A binder for this site on the Tat pathway signal protein from Rhodospirillales had to compete with water. The site spans short stretches of strand and the loops beside them, where charged groups, amide side chains and exposed backbone lie among a few nonpolar patches. Polar groups on such a surface are already well solvated, so a contact pays only if it makes up for the water it displaces. Nothing described here was measured: all structures were computed, and every judgment about binding rests on a prediction of the interface.

The target sequence was: MFRRFAIRHAALAAVAACAVALPAAAQSSNPDFRLNNNSGQTVNEVYVSSSSDQNWGRDRLGQNVLPPGQSIVISLPAGQCVNDLRIVFANGRAQERRQVNTCNLTDINVQ

The starting design, a helical minibinder of 79 residues, was: LRRAFRAFFRRYLRRFSAARERYARPLSAFFRRGASGSLDFQRFYKYLYRRIRRDDPDFDPDGEAYVEFYAEFQRLLAA

This is the structural model for those sequences.
Amino acid sequence: MFRRFAIRHAALAAVAACAVALPAAAQSSNPDFRLNNNSGQTVNEVYVSSSSDQNWGRDRLGQNVLPPGQSIVISLPAGQCVNDLRIVFANGRAQERRQVNTCNLTDINVQ
Amino acid sequence: LRRAFRAFFRRYLRRFSAARERYARPLSAFFRRGASGSLDFQRFYKYLYRRIRRDDPDFDPDGEAYVEFYAEFQRLLAA
């Protein structure tokens, strides 16, 4: 009979109370950010993927566009902090940013 | 203004799409569904752009003809 007593889980709380500084992982593991279109042009396509991924994945705008002055919230898997971005404007020109830590910011401005 | 955009999208397909008949129904449906604002026209422009880019190997978005055509779309949006 392998029974784990709930009392042992209380000991984990006491370990946290050791007051040793937890690793400085108090920085957000939330990679979500707001993309602001400050470019003066319509953005047609937004790609965001892990910097470790060879593929861009889907267009985050779907069937929509992002007109000048508009914003979109980009949701990413918790803990996926280092990401590549590709922004495609309505005229077909693109901008890329590589190895952006989105856990350390709230907003990215397209210019 | 709707008539100007419908004519524009017909010219877009005629000029840049080898398979333009494929888009006659989508074009008609877009306008039949009551498309009426700048955002609707921009969404449909995006739809056509991506299809032409995918399907037409000769499509050149940096070519002078397309650059001028895109500038026309921007003028219509501003009118």

In the starting model, helix 3 of the binder supplied most of the contacts. Its Gln42 and Arg43 formed hydrogen bonds to the target's Thr42 and Asn64, respectively. Further along, its Lys46 and Arg50 paired with the target's Asp59, and its Arg53 with the target's Glu45. From helix 4, the binder's Tyr70 lay against the target's Ala90 and Asn91. Each step made one mutation in the binder and compared the result with the working design, meaning the best sequence found up to that point.

The first step checked Tyr70Ser, which was predicted to be a large downgrade. The tyrosine ring had covered Ala90 and Asn91 in a target loop, whereas the serine variant could not be placed on the target with confidence. Serine keeps a hydroxyl but has almost none of tyrosine's reach or flat surface, so the loss of that packing was a plausible cause.

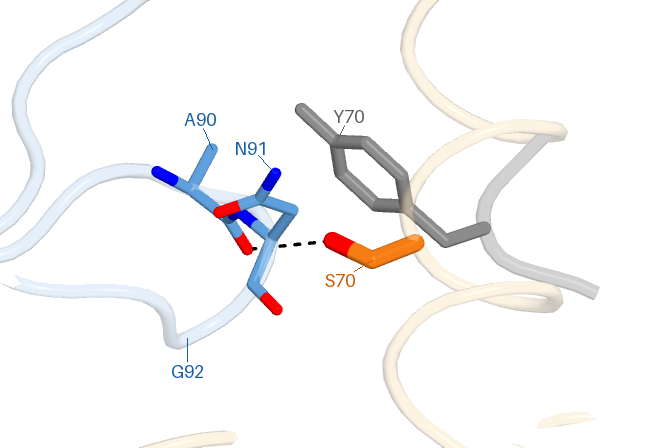
Tyr70Ser near the target's Ala90, Asn91 and Gly92, with the old side chain in gray, the new one in orange and target residues in blue. Dashes in these pictures mark polar contacts in a single prediction; the description keeps to bonds found in a majority of the models.

For Tyr70Met, the computed verdict was strongly detrimental. Methionine is long and nonpolar and might in principle have covered the same two target residues, yet no reliable complex emerged. This suggested that hydrophobicity alone was insufficient, and that a flexible chain was a poor substitute for a rigid ring. The binder kept Tyr70.

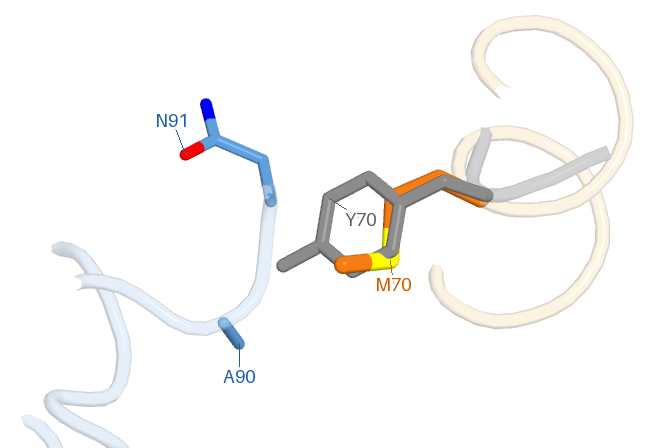
Tyr70Met laid onto the earlier design's pose, beside the target's Ala90 and Asn91.

After Arg50Lys, predicted binding improved greatly. The arginine on helix 3 had packed against the target's Glu45 and formed a salt bridge with its Asp59, and the lysine did the same, so the contacts alone did not explain the gain. One possibility was that lysine's compact ammonium group fitted between these acidic residues more easily than a broad guanidinium group. The mutation was carried forward into the working design.

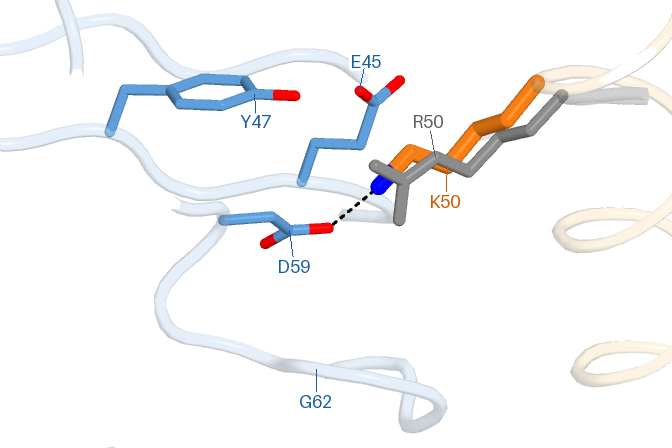
Arg50Lys among the target's Glu45, Tyr47, Asp59 and Gly62.

Arg43Gln was flagged as probably binding much more loosely than the working design. The arginine, also on helix 3, had made a hydrogen bond to Asn64 in a target loop. Glutamine can form hydrogen bonds too, but it is shorter and uncharged, and the variant had no dependable docking position. Reach or positive charge may therefore have mattered here.

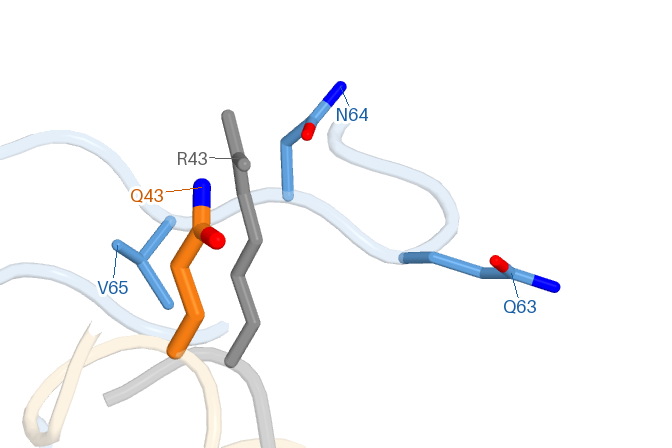
Arg43Gln superimposed on the earlier design's pose, near the target's Gln63, Asn64 and Val65.

With Arg53Asn, modelled engagement of the target was sharply reduced. Arg53 had formed a salt bridge with Glu45 on a target strand, while the short, neutral asparagine held no consistent contact with the target. Elsewhere, the binder's Arg43 gained packing against the target's Asn64, but this evidently did not compensate. The lost ion pair was the simplest explanation.

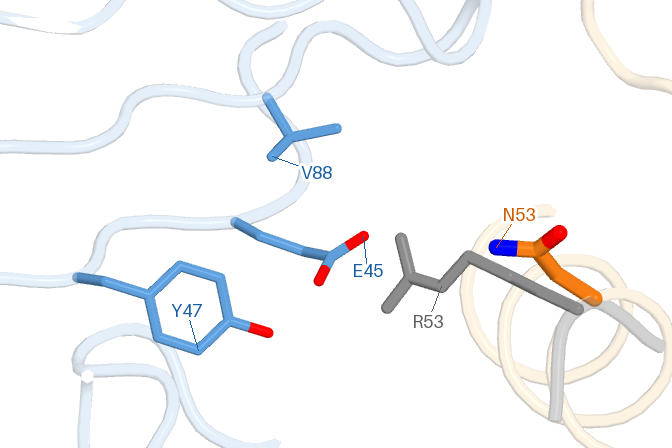
Arg53Asn with the target's Glu45, Tyr47 and Val88.

When Leu39Ile was checked, it looked like a major downgrade in predicted binding. Leu39, on helix 3, had only grazed the target's Val65 and Pro67, yet the isoleucine variant gave no trustworthy complex. Such light contacts hardly accounted for so large an effect. Isoleucine branches next to the backbone and suits helices less well than leucine, so it may have disturbed the helix that presented the polar side chains.

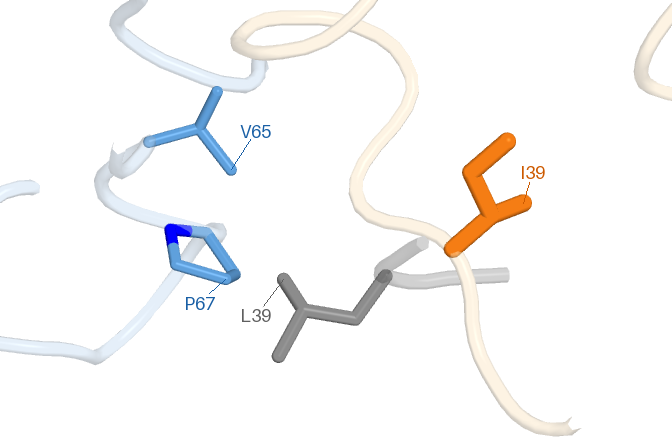
Leu39Ile overlaid on the earlier design's pose, next to the target's Val65 and Pro67.

The prediction for Tyr70Trp was heavily unfavorable. Tryptophan retained an aromatic face where tyrosine had met the target's Ala90 and Asn91, but the position of the binder became uncertain. Together with the serine and methionine results, this pointed to a need for a particular size and shape, which the wider indole ring apparently did not satisfy.

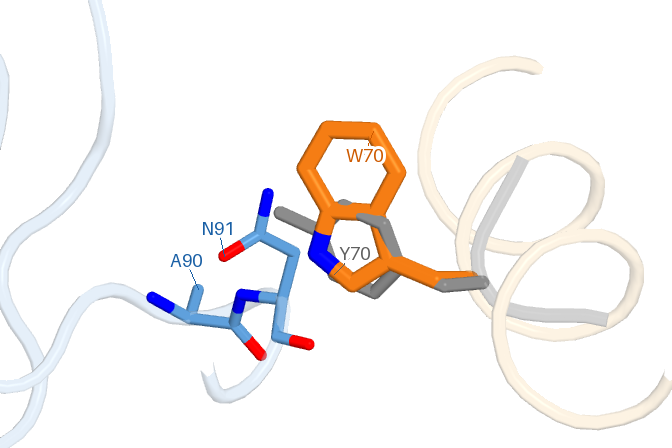
Tyr70Trp laid onto the earlier design's pose at the target's Ala90 and Asn91.

Computed binding deteriorated severely after Arg43Thr. In place of the arginine's hydrogen bond to the target's Asn64, there was no well-defined interface to inspect. Threonine is even shorter than glutamine and likewise neutral. Both substitutions were consistent with a need for a long, positively charged donor, although they could not separate length from charge.

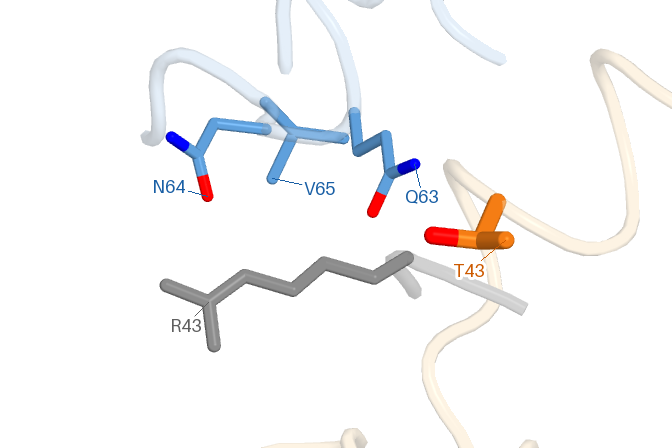
Arg43Thr placed on the earlier design's pose, alongside the target's Gln63, Asn64 and Val65.

Tyr66Lys was expected to bind far more weakly than the working design. Tyr66, one turn from Tyr70 on helix 4, had made only marginal contact with the target's Ala90 and Asn91, and the lysine variant could not be docked convincingly. The direct contacts explained little. The ring may have supported the binder's own packing, or the new charge may have been unwelcome beside this uncharged stretch of the target.

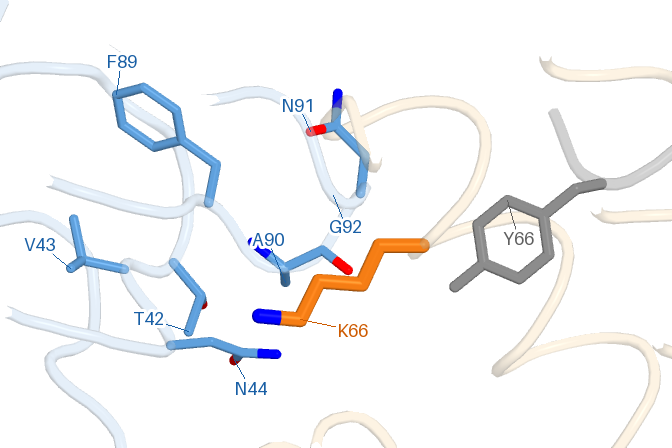
Tyr66Lys overlaid on the earlier design's pose, facing the target's Asn44, Ala90, Asn91 and Gly92.

The predicted effect of Lys46Phe was a steep fall in target engagement. Lys46 was the most extensively connected residue of helix 3. It formed hydrogen bonds to the backbone of the target's Asn44, Gly62 and Asn64, made a salt bridge with Asp59, and packed against Asn44 and Val65. Backbone carbonyls and a carboxylate make a natural site for an ammonium group. Phenylalanine offers them neither a donor nor a charge, and the variant had no credible binding arrangement.

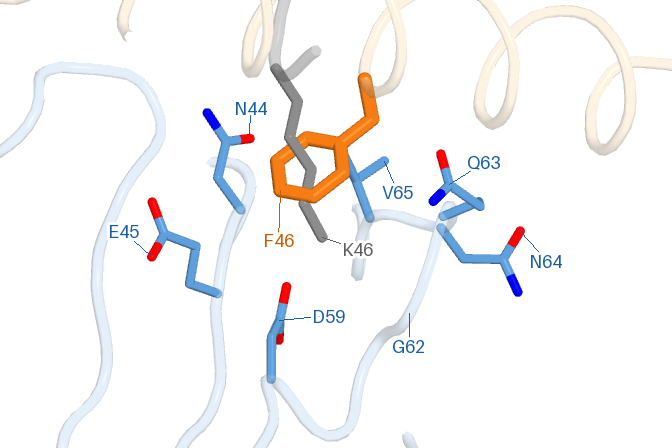
Lys46Phe amid the target's Asn44, Asp59, Gly62, Asn64 and Val65.

Lys46Leu, checked next, also came out as a large predicted downgrade. Leucine is smaller than phenylalanine and comfortable in a helix, but again the binder could not be positioned with any assurance. Ring bulk was thus unlikely to be the whole problem. Both mutations removed the charged tip, and nonpolar packing apparently could not replace its bonds to the target's backbone and Asp59.

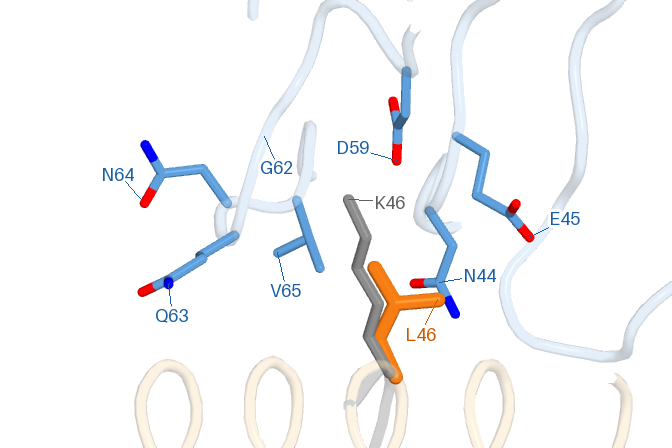
Lys46Leu superimposed on the earlier design's pose, among the target's Asn44, Asp59, Gly62, Asn64 and Val65.

Gln42Ser was judged very detrimental to predicted binding. The binder's glutamine had reached from helix 3 to form a hydrogen bond with Thr42 in a target loop, and with serine the modelled complex was unreliable. Serine is polar, but its hydroxyl sits close to the backbone and probably could not span the same gap.

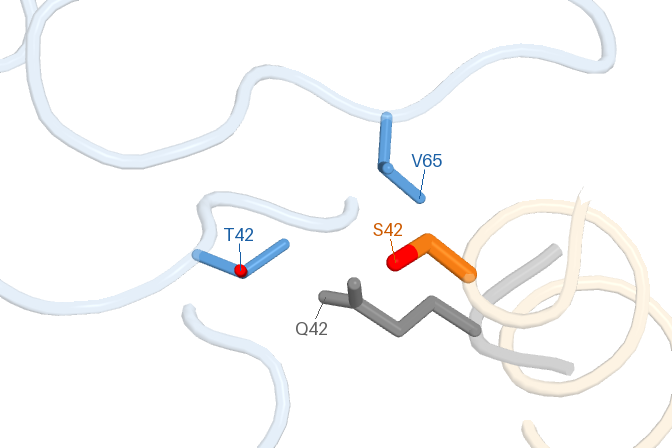
Gln42Ser near the target's Thr42 and Val65.

Following Arg53Met, modelled binding worsened greatly. Methionine preserved much of arginine's length but could not form the salt bridge with the target's Glu45, and no secure placement was found. A short polar residue and a long nonpolar one had now both fared badly here, which implicated the positive charge that each lacked.

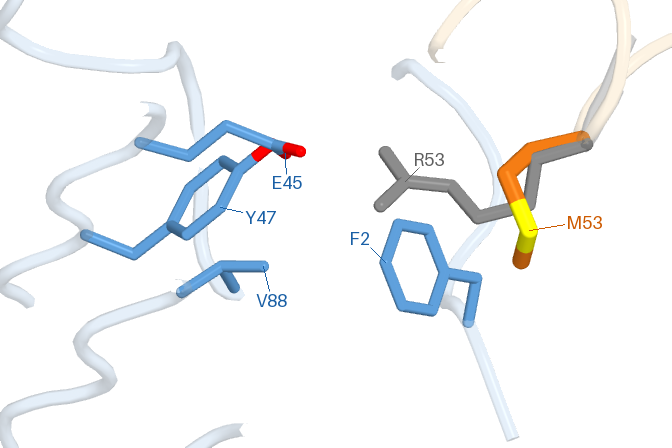
Arg53Met with the target's Glu45, Tyr47 and Val88.

Tyr70Thr was marked as probably a much looser binder than the working design. Threonine still packed against the target's Asn91, but the packing that tyrosine had made on Ala90 was gone. A small, branched side chain seemed able to cover only part of the patch, in keeping with the idea that tyrosine's dimensions suited it.

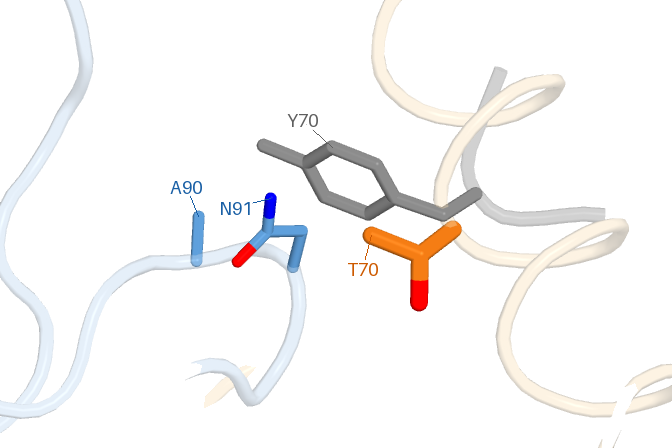
Tyr70Thr beside the target's Ala90 and Asn91.

Computed engagement dropped markedly with Tyr49Glu. Tyr49, on helix 3, had rested on Gly92 in a target strand, while the glutamate variant yielded no dependable complex. Glycine has no side chain and leaves a flat stretch of backbone on which a ring can lie. Glutamate gave up that ring and may also have been repelled by the target's nearby Glu45.

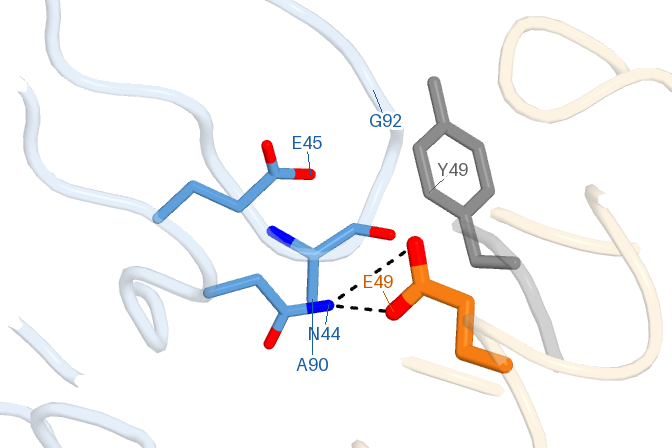
Tyr49Glu near the target's Asn44, Glu45, Ala90 and Gly92.

Tyr49Phe was checked and proved a clear upgrade in predicted binding. Phenylalanine packed on the target's Gly92 just as tyrosine had, so no new contact explained the improvement. Read alongside the glutamate result, it suggested that the ring was the useful part and that the hydroxyl may have cost more to desolvate than it returned. Phe49 joined Lys50 in the working design.

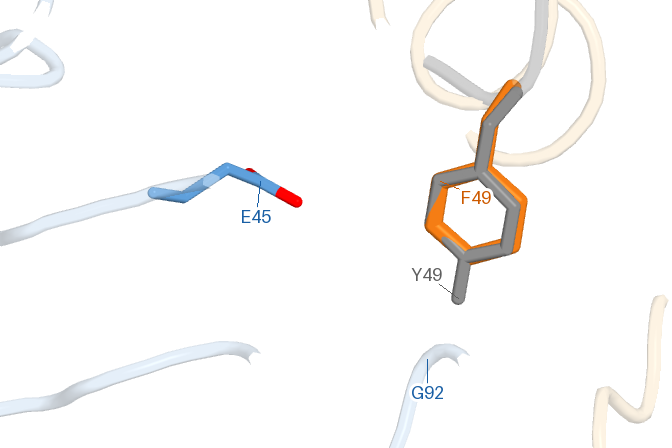
Tyr49Phe with the target's Glu45 and Gly92.

Tyr70Ser was then assessed in this updated background, and the predicted verdict was detrimental, though less severely than in the first step. Serine only brushed the target's Ala90 and Asn91, where tyrosine had packed against them. The changes in helix 3 may have cushioned the loss, but the comparison could not show which of them was responsible. Tyr70 was retained.

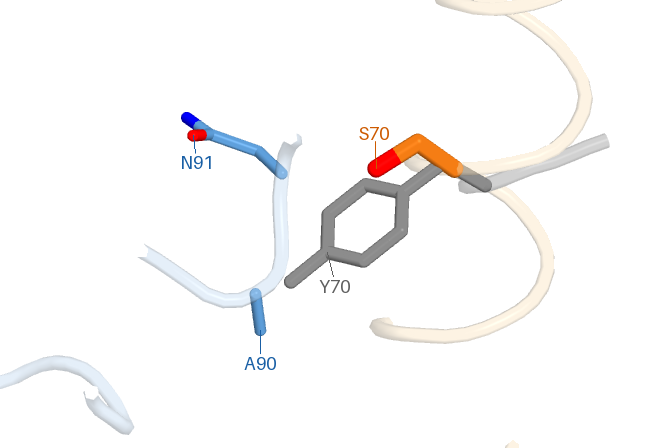
Tyr70Ser in the Tyr49Phe/Arg50Lys background, near the target's Ala90 and Asn91.

The best design overall was the Tyr49Phe/Arg50Lys variant, with the sequence: LRRAFRAFFRRYLRRFSAARERYARPLSAFFRRGASGSLDFQRFYKYLFKRIRRDDPDFDPDGEAYVEFYAEFQRLLAA

It was predicted to bind far better than the starting design, and its interface was modelled with confidence. That model also showed a salt bridge between Asp62, in a binder loop, and the target's Arg93, although no step tested its contribution.

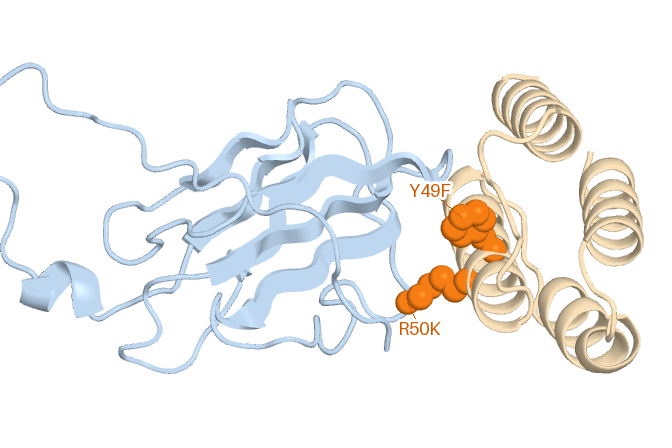
The whole final complex, with the target in pale blue, the binder in pale orange and the side chains changed by Tyr49Phe/Arg50Lys as orange spheres.

For this target, the predictions favored a row of long polar and basic side chains on helix 3, supported by aromatic packing. Binder position 46 called for lysine, whose tip could engage both the target's backbone and its Asp59. Position 50 preferred lysine to arginine between the target's Glu45 and Asp59, and position 53 did best with arginine paired to Glu45. The binder's Gln42 and Arg43 offered the reach for hydrogen bonds to the target's Thr42 and Asn64. On the aromatic side, the models favored phenylalanine at position 49 over the target's Gly92, and tyrosine at position 70 against its Ala90 and Asn91. They disfavored neutralizing the basic residues, shortening the hydrogen-bond donors, putting an acid at position 49, or replacing Tyr70 with a smaller, larger or more flexible side chain. Even the binder's lightly contacting Leu39 and Tyr66 were predicted to be better kept than exchanged for isoleucine and lysine, respectively.